# Design review: a minibinder for tRNA 2-thiouridine synthesizing protein B

The target was tRNA 2-thiouridine synthesizing protein B from Methylomarinovum.

Target sequence: MGVLHLLSQPPGPVWESLCPRLGDGDRVLLLGDGVYGLRHPLLGRLQDTGAGIAALAPDLVARGVEPPGAEAVRVIDYEEFVDLTVACMRILSW

Starting binder sequence: SEEREELLRRILAVMRRIIPKAESKFPPKRRHHGFMFFPVEKVFNSPVSVRKKLRFARKFLKEVEELREEYEDEDEELEELLEELEELIEELEQ

Predicted complex (target, then binder):
């Protein structure tokens, strides 16, 4: 499994900087203020990279962000989050 | 148990001391490599099991050691913190 990118910044320059650096097998987890990206057009650019995209459910709830549709972005809990961090080769935060 | 909870608090405390040193020592060599930022607070304050918290802490330890190797770091204070972290993890695993 490749790099896990923790994206905690709301949509903006950091999102644009991340997209070209995503490699094959990389994953992006939206957490913290990054979950606001579920309502932002830049999500499409992130999806176009081919990277797997997930969002942390507790952070959605805390910010009142509606979960995406069933097939758009996977919503995960803390248990799945820990499993993902352990499974990836490296973890980078943005 | 109270002993296990205390060991978890100590593990978190050591990880908190490691993070700023690692961020200072291992900056991106090129623009936008991301920063090492482990969401230790989110994991340790979440309802996941002690076993999963330990797996996360071991992943954290491995990641910092890999960065030290990559950057040829020889900081003795950081090395001592990593040794303390590993000792605490081992104690709690018993």
């Amino acid at each position: 499994m490749g790099v896990l990118h923790l994206l905690s910044q709301p949509p903006g320059p950091v999102w644009e900087s991340l997209c070209p650096r995503l490699g094959d097998g990389d994953r992006v987890l939206l957490l913290g203020d990054g979950v606001y990206g579920l309502r932002h057009p830049l999500l499409g650019r992130l999806q176009d990279t081919g990277a797997g995209i997930a969002a942390l459910a507790p952070d959605l709830v805390a910010r009142g962000v509606e979960p995406p549709g069933a097939e758009a972005v996977r919503v995960i809990d803390y248990e799945e989050f820990v499993d993902l961090t352990v499974a990836c080769m490296r973890i980078l935060s943005w | 148990s109270e002993e296990r909870e205390e060991l978890l608090r100590r593990i978190l405390a050591v990880m908190r001391r490691i993070i700023p040193k690692a961020e200072s020592k291992f900056p991106p060599k090129r623009r936008h490599h991301g920063f090492m930022f482990f969401p230790v607070e989110k994991v340790f304050n979440s309802p996941v099991s002690v076993r999963k918290k330990l797996r996360f802490a071991r992943k954290f330890l491995k990641e910092v050691e890999e960065l030290r190797e990559e950057y040829e770091d020889e900081d003795e204070e950081l090395e001592e913190l990593l040794e303390e972290l590993e000792e605490l993890i081992e104690e709690l695993e018993q």

Every structure and binding outcome here was predicted from a modelled interface, and none was measured.

## Lys59Ile

Modelling against the target placed Lys59Ile below the starting design, which remained the baseline. On binder helix 3, lysine had rested against target Thr85 and Val86 while hydrogen bonding to the backbone of Cys88 and Met89. Isoleucine kept the packing but had no amino group for those bonds, a likely reason for the decline. Binder Arg55 also lost its salt bridge to target Asp83.

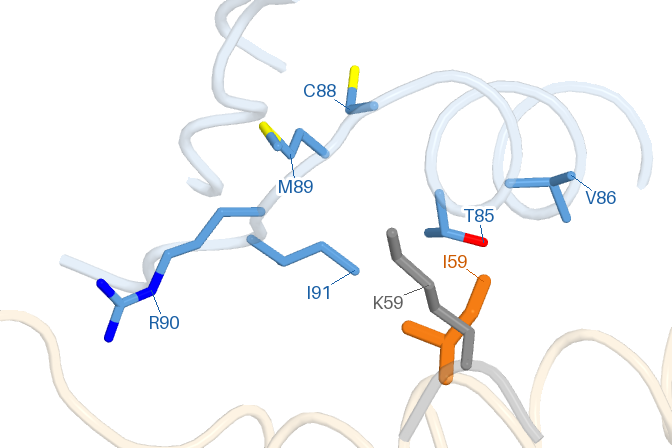
Lys59Ile, with the old side chain in gray, the new one in orange and target residues including Thr85, Val86, Cys88 and Met89 in blue. Each close-up shows one of several predicted models, with close polar atoms joined by dashes; the discussion ignores those that don't recur across predictions.

## Val48Ala and Phe56Glu

With Val48Ala and Phe56Glu, the binder was predicted to bind far worse. Its loop residue Val48 had touched target Tyr78, Glu79 and Val82, and Phe56 on helix 3 had touched target Thr85. The mutant could not be placed reliably. Shrinking one nonpolar side chain and charging another may have undermined packing against this helical patch.

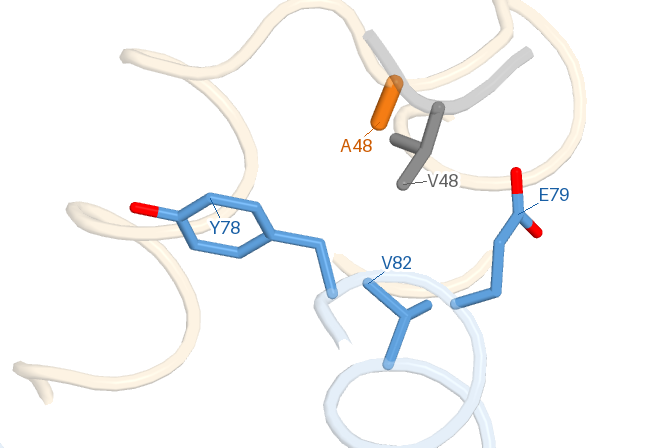
Val48Ala, overlaid on the earlier pose, beside target Tyr78, Glu79 and Val82.

## His33Met, Gly34Val and Val43Glu

The mutant carrying His33Met, Gly34Val and Val43Glu had far lower predicted affinity than the baseline. The two loop residues had only grazed the target near Trp94, whereas Val43 on helix 2 had sat against target Phe81 and Val82. Burying a carboxylate there would probably be costly, but no dependable pose emerged to show which replacement mattered.

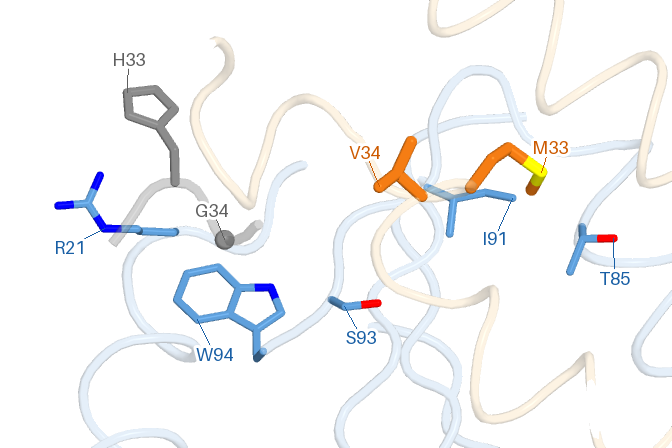
His33Met and Gly34Val, overlaid on the earlier pose, with target Arg21, Ser93 and Trp94.

## Lys42Arg, Ser46Val and Pro47His

Computation ranked Lys42Arg, Ser46Val and Pro47His together below the baseline. On helix 2, arginine preserved lysine's salt bridge to target Asp59, but traded packing against target Leu31, Leu56 and Tyr78 for a hydrogen bond to Tyr78. In the following loop, Val46 still met that tyrosine and His47 stayed peripheral. The lost nonpolar contact may have contributed.

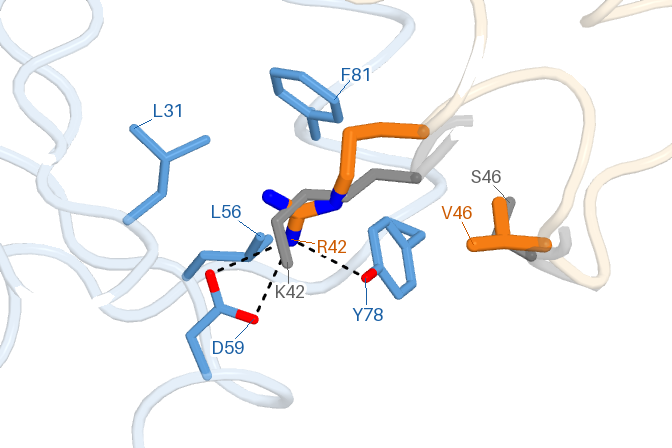
Lys42Arg and Ser46Val with target Leu31, Leu56, Asp59 and Tyr78.

## His33Ile, Phe56Leu and Glu66Asp

With His33Ile, Phe56Leu and Glu66Asp, the binder was expected to bind about equally well, and the baseline was kept. Ile33 settled against target Trp94, while position 56 switched from target Thr85 to Val82. On helix 3, the shorter Asp66 lost the salt bridge to target Arg90. Gains and losses may have cancelled.

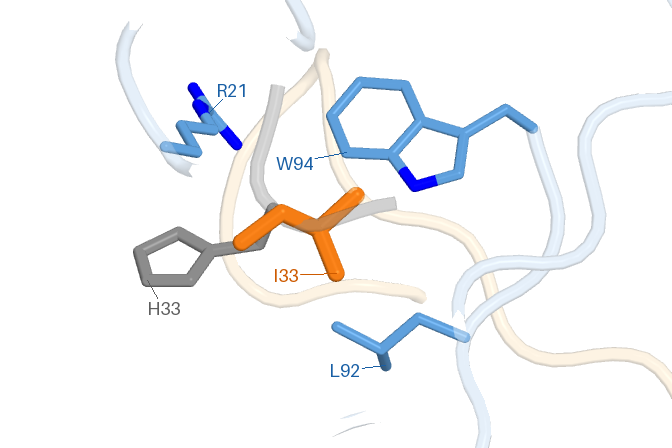
His33Ile with target Arg21, Leu92 and Trp94.

## Gly34Lys and Asp73Ser

The Gly34Lys and Asp73Ser mutant showed higher predicted affinity and became the baseline. Where glycine had hardly reached the target's last strand, Lys34 lay against Ser93 and Trp94 and took over from binder Phe35 in hydrogen bonding, backbone to backbone, with Ser93. Binder Val43 and Phe56 also gained contact with target Tyr78 and Phe81, respectively. Loop position 73 made no lasting contact in either form, so Lys34 seemed the likelier contributor, although it was not tested alone.

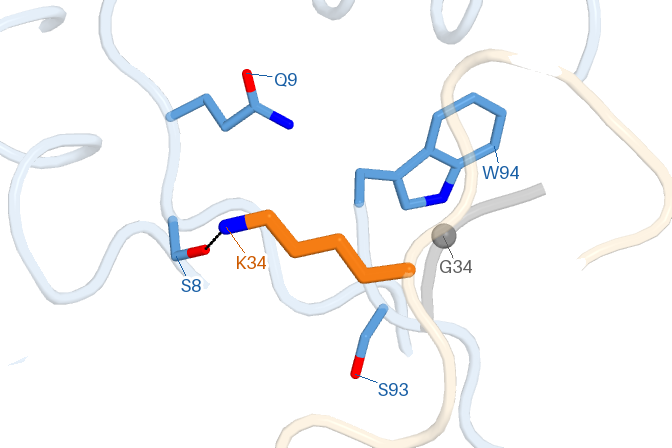
Gly34Lys, with the old binder overlaid on the new pose, beside target Ser8, Gln9, Ser93 and Trp94.

## His33Glu

Modelling placed His33Glu above the baseline, and it was carried forward. Both histidine and glutamate leaned on target Trp94, so the direct contacts did not explain the gain. Binder Arg30 newly reached target Leu92 and approached Arg90, while binder Lys42 lost its salt bridge. An acid might have tempered the positive charge of the binder loop near the target's arginines.

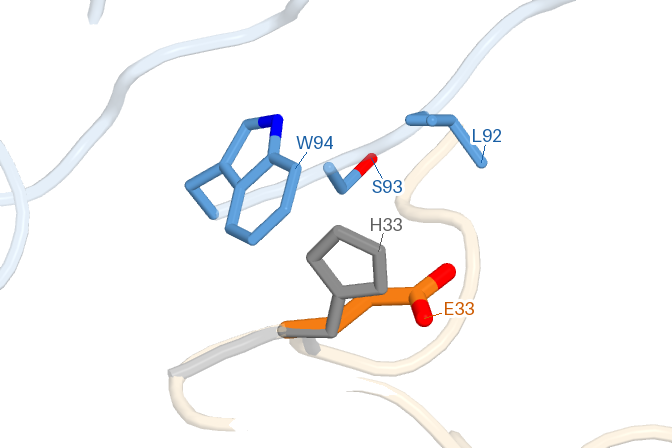
His33Glu with target Leu92, Ser93 and Trp94.

## Pro39Trp and Lys59Ile

Once Pro39Trp and Lys59Ile were introduced, predicted binding was far worse. Loop residue Pro39 had touched target Phe81, and tryptophan added target Leu6, Leu31 and a hydrogen bond to Ser93. Ile59, however, gave up the bond to target Cys88 and the contact with Ile91. That replacement had already been unfavorable alone, and the bulky tryptophan may also have strained the loop despite its extra contacts.

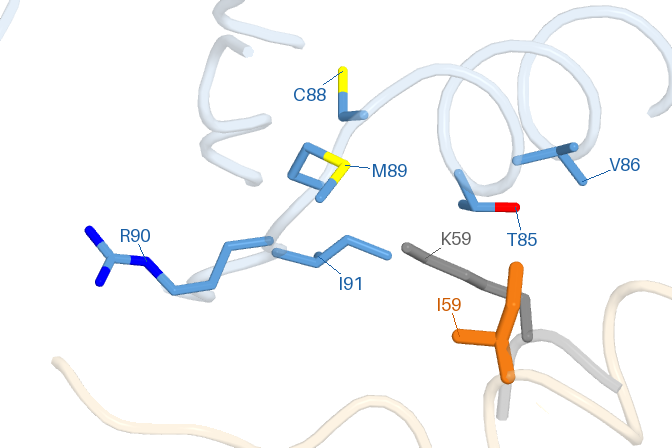
Lys59Ile with target Thr85, Val86, Cys88 and Ile91.

## Arg31Pro

The Arg31Pro mutant's computed affinity was about the same as the baseline's, and it was not adopted. Either residue merely brushed target Ser17, Arg21 and Trp94. This loop position seemed to contribute little, tolerating both the loss of charge and a more restricted backbone.

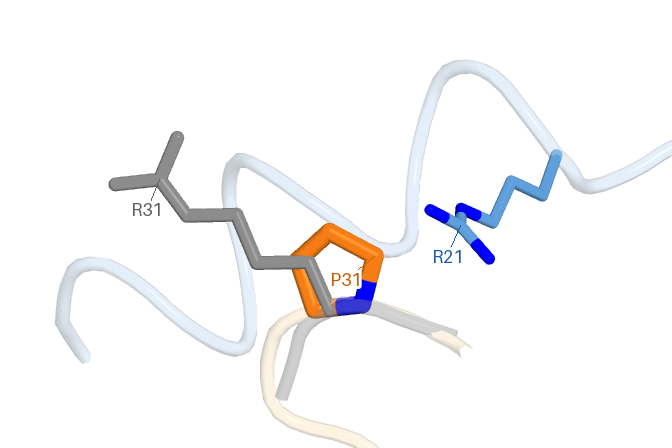
Arg31Pro with target Arg21.

## Arg55Trp and Glu63Trp

Prediction put Arg55Trp with Glu63Trp far below the baseline. Both sat on helix 3, where Trp55 largely lost arginine's contact with target Val86 and Trp63 simply kept glutamate's contact with target Ile91. The large rings thus added no packing of their own, and probably suited a surface bordered by target Asp83 and Arg90 less well than flexible, charged side chains.

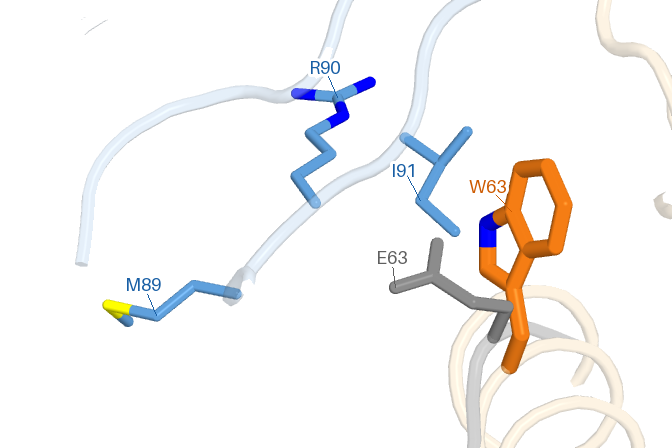
Glu63Trp with target Met89, Arg90 and Ile91.

## Arg30Asp, Val48Ile and Lys59Ile

Given Arg30Asp, Val48Ile and Lys59Ile, the binder was predicted to bind worse. In the loop, Asp30 turned a like-charge approach to target Arg21 into a salt bridge, but lost contact with Leu92 and Trp94. Ile48 reached target Glu79 as well as Tyr78. Ile59 again lacked the bond to target Cys88, which may have masked any benefit from the other replacements.

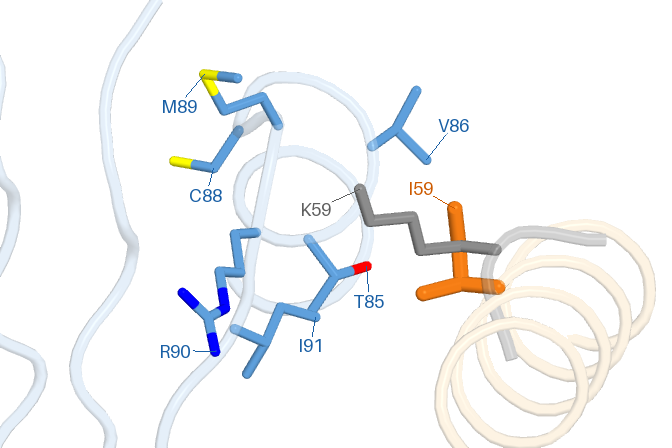
Lys59Ile beside target Thr85, Val86, Cys88 and Ile91.

## Pro39Ser and Lys42Arg

The Pro39Ser and Lys42Arg mutant had lower modelled affinity than the baseline. Ser39 stayed against target Phe81, while Arg42 exchanged packing against target Tyr78 for a hydrogen bond to it and a salt bridge to Asp59. The polar links may have been a poor substitute for covering the ring, or removing proline may have loosened the loop.

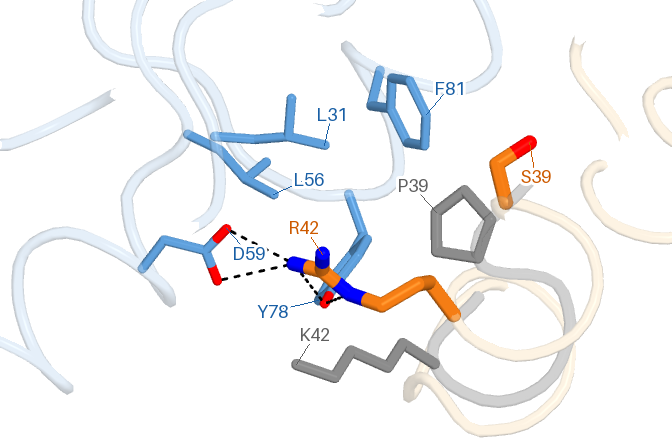
Lys42Arg and Pro39Ser with target Asp59, Tyr78 and Phe81.

## Arg30Val, Ser46Asn and Glu63Arg

Modelling ranked the combination of Arg30Val, Ser46Asn and Glu63Arg far below the baseline. Val30 no longer reached target Leu92 or Trp94, and Arg63 left target Ile91, perhaps repelled by neighboring Arg90. Asn46 added a hydrogen bond to target Tyr78. The binder also shifted on the target, making individual effects hard to separate.

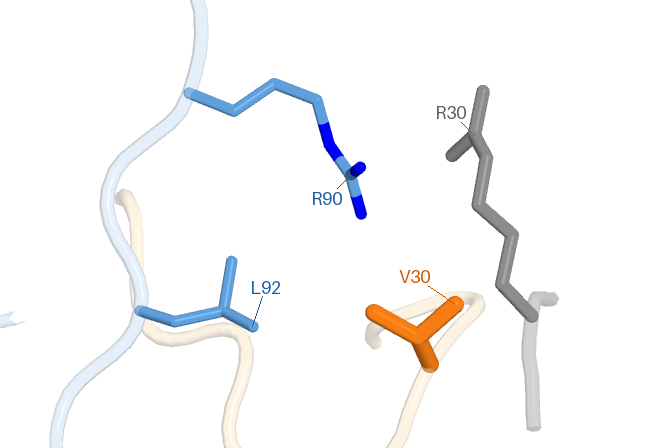
Arg30Val, with the old binder overlaid on the new pose, beside target Arg90 and Leu92.

## Phe38Tyr and Leu67Ile

With Phe38Tyr and Leu67Ile, binding was expected to be worse. Loop residue Phe38 had rested on target Ile91, whereas tyrosine found no stable contact, possibly because its hydroxyl fitted poorly in a nonpolar spot. Ile67 on helix 3 only skimmed target Arg90, and binder Glu33 lost its contact with target Trp94.

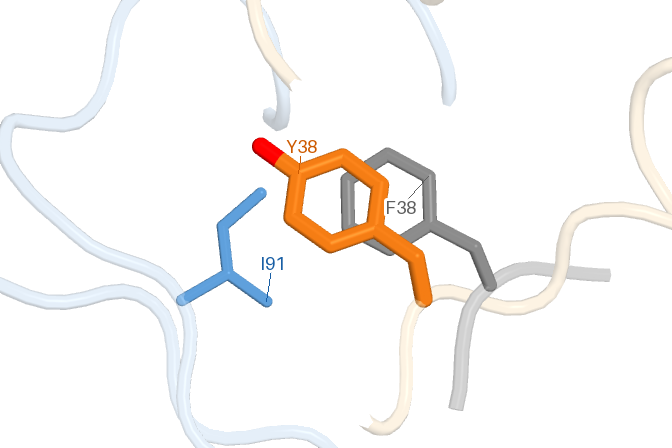
Phe38Tyr with target Ile91.

## Glu33Met, Lys34Gln and Lys59Met

Predicted affinity was far lower for the Glu33Met, Lys34Gln and Lys59Met mutant. Position 33 moved from target Trp94 to Leu92, and Gln34 lost the hydrogen bonds to target Ser8 and Ser93. Met59, similar to lysine in length but lacking its amino group, retained only a faint contact with target Thr85. Weakening both lysine sites together plausibly explained the size of the fall.

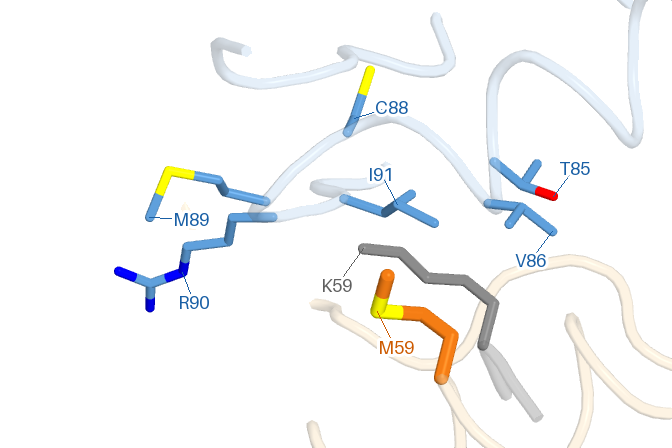
Lys59Met with target Thr85, Val86, Cys88 and Ile91.

## Glu63Asn

Computation placed Glu63Asn below the baseline. The shorter, neutral asparagine scarcely reached target Ile91, and binder Lys34 lost its hydrogen bond to target Ser8. This single replacement suggested that glutamate's reach, its negative charge near target Arg90, or both were useful.

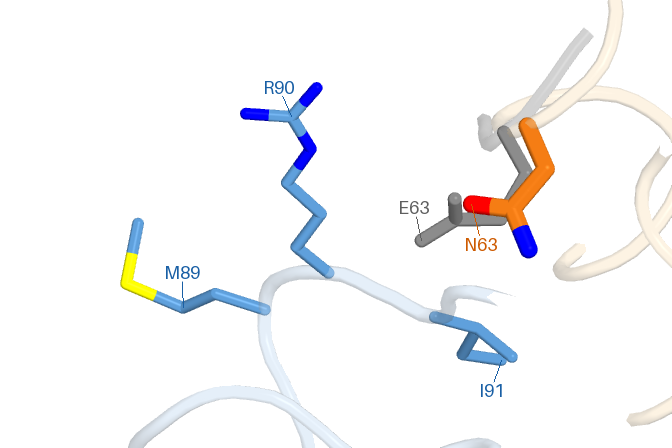
Glu63Asn with target Met89, Arg90 and Ile91.

## Leu12Glu, His32Gly and Glu66Met

With Leu12Glu, His32Gly and Glu66Met, the binder was predicted to bind better, and all three entered the baseline. Gly32 gave up histidine's contacts with target Val14 and Ser17 but formed a backbone hydrogen bond to target Gln9, perhaps through glycine's greater freedom to bend the loop. Binder Glu63 gained a bond to the backbone of target Ile91. Position 12 on helix 1 had no consistent target contact and position 66 remained marginal, but no replacement was isolated.

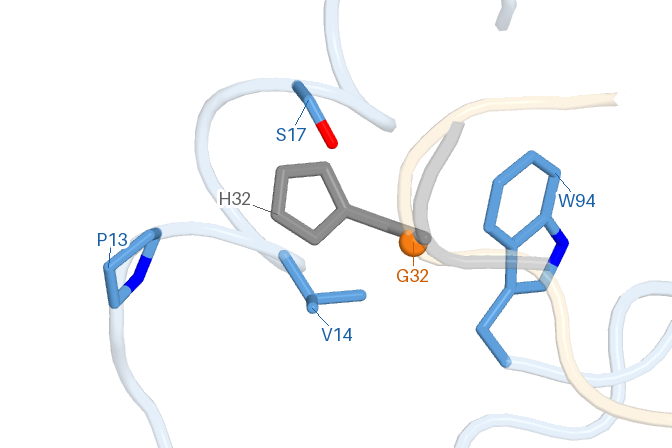
His32Gly with target Pro13, Val14, Ser17 and Trp94.

## Glu33Ile and Lys42His

The Glu33Ile and Lys42His mutant had lower computed affinity and was not retained. Ile33 still touched target Trp94 and His42 still touched target Tyr78, but binder Gly32 lost its bond to target Gln9. That loss, or the removal of the two charges, may have been responsible.

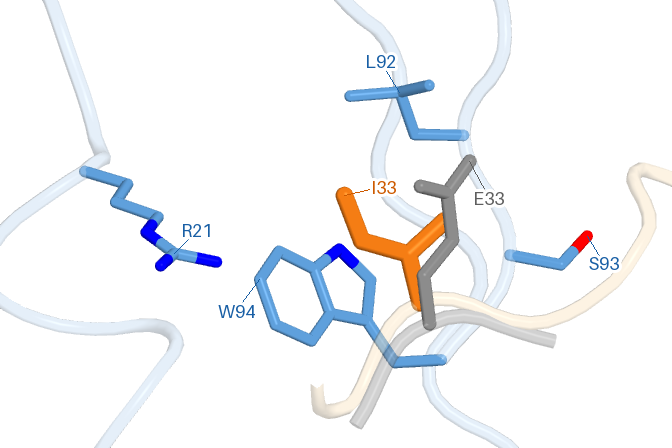
Glu33Ile with target Arg21, Leu92, Ser93 and Trp94.

## The resulting design and the target's preferences

The best design carried Leu12Glu, His32Gly, His33Glu, Gly34Lys, Glu66Met and Asp73Ser. It was predicted to bind far better than the starting design, with a confidently modelled interface.

Final binder sequence: SEEREELLRRIEAVMRRIIPKAESKFPPKRRGEKFMFFPVEKVFNSPVSVRKKLRFARKFLKEVEMLREEYESEDEELEELLEELEELIEELEQ

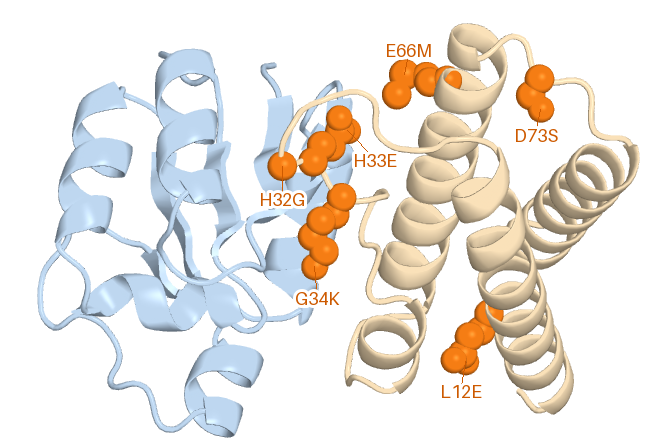
The whole final complex, with the target in pale blue, the binder in pale orange and side chains that differ from the start as orange spheres.

Along target Gln9, Ser93 and Trp94, the predictions favored a binder loop able to make backbone hydrogen bonds, with glycine at 32, glutamate at 33 and lysine at 34. Of these, only Glu33 was supported by a single replacement.

Over target Tyr78, Phe81 and Val82, they favored nonpolar packing from binder Pro39, Val43, Val48 and Phe56, helped by the long side chain of Lys42, with binder Phe38 covering target Ile91. On helix 3, they favored a lysine at 59 that could both pack and bond to the backbone of target Cys88, and a glutamate at 63 beside target Arg90 and Ile91. Single replacements supported both.

The clearest changes to avoid were therefore a nonpolar residue at binder position 59 and the loss of Glu63. Acids at 43 or 56, arginine at 42, tyrosine at 38 and tryptophan at 39 or 55 also appeared in mutants with weaker predicted binding, though always alongside other replacements.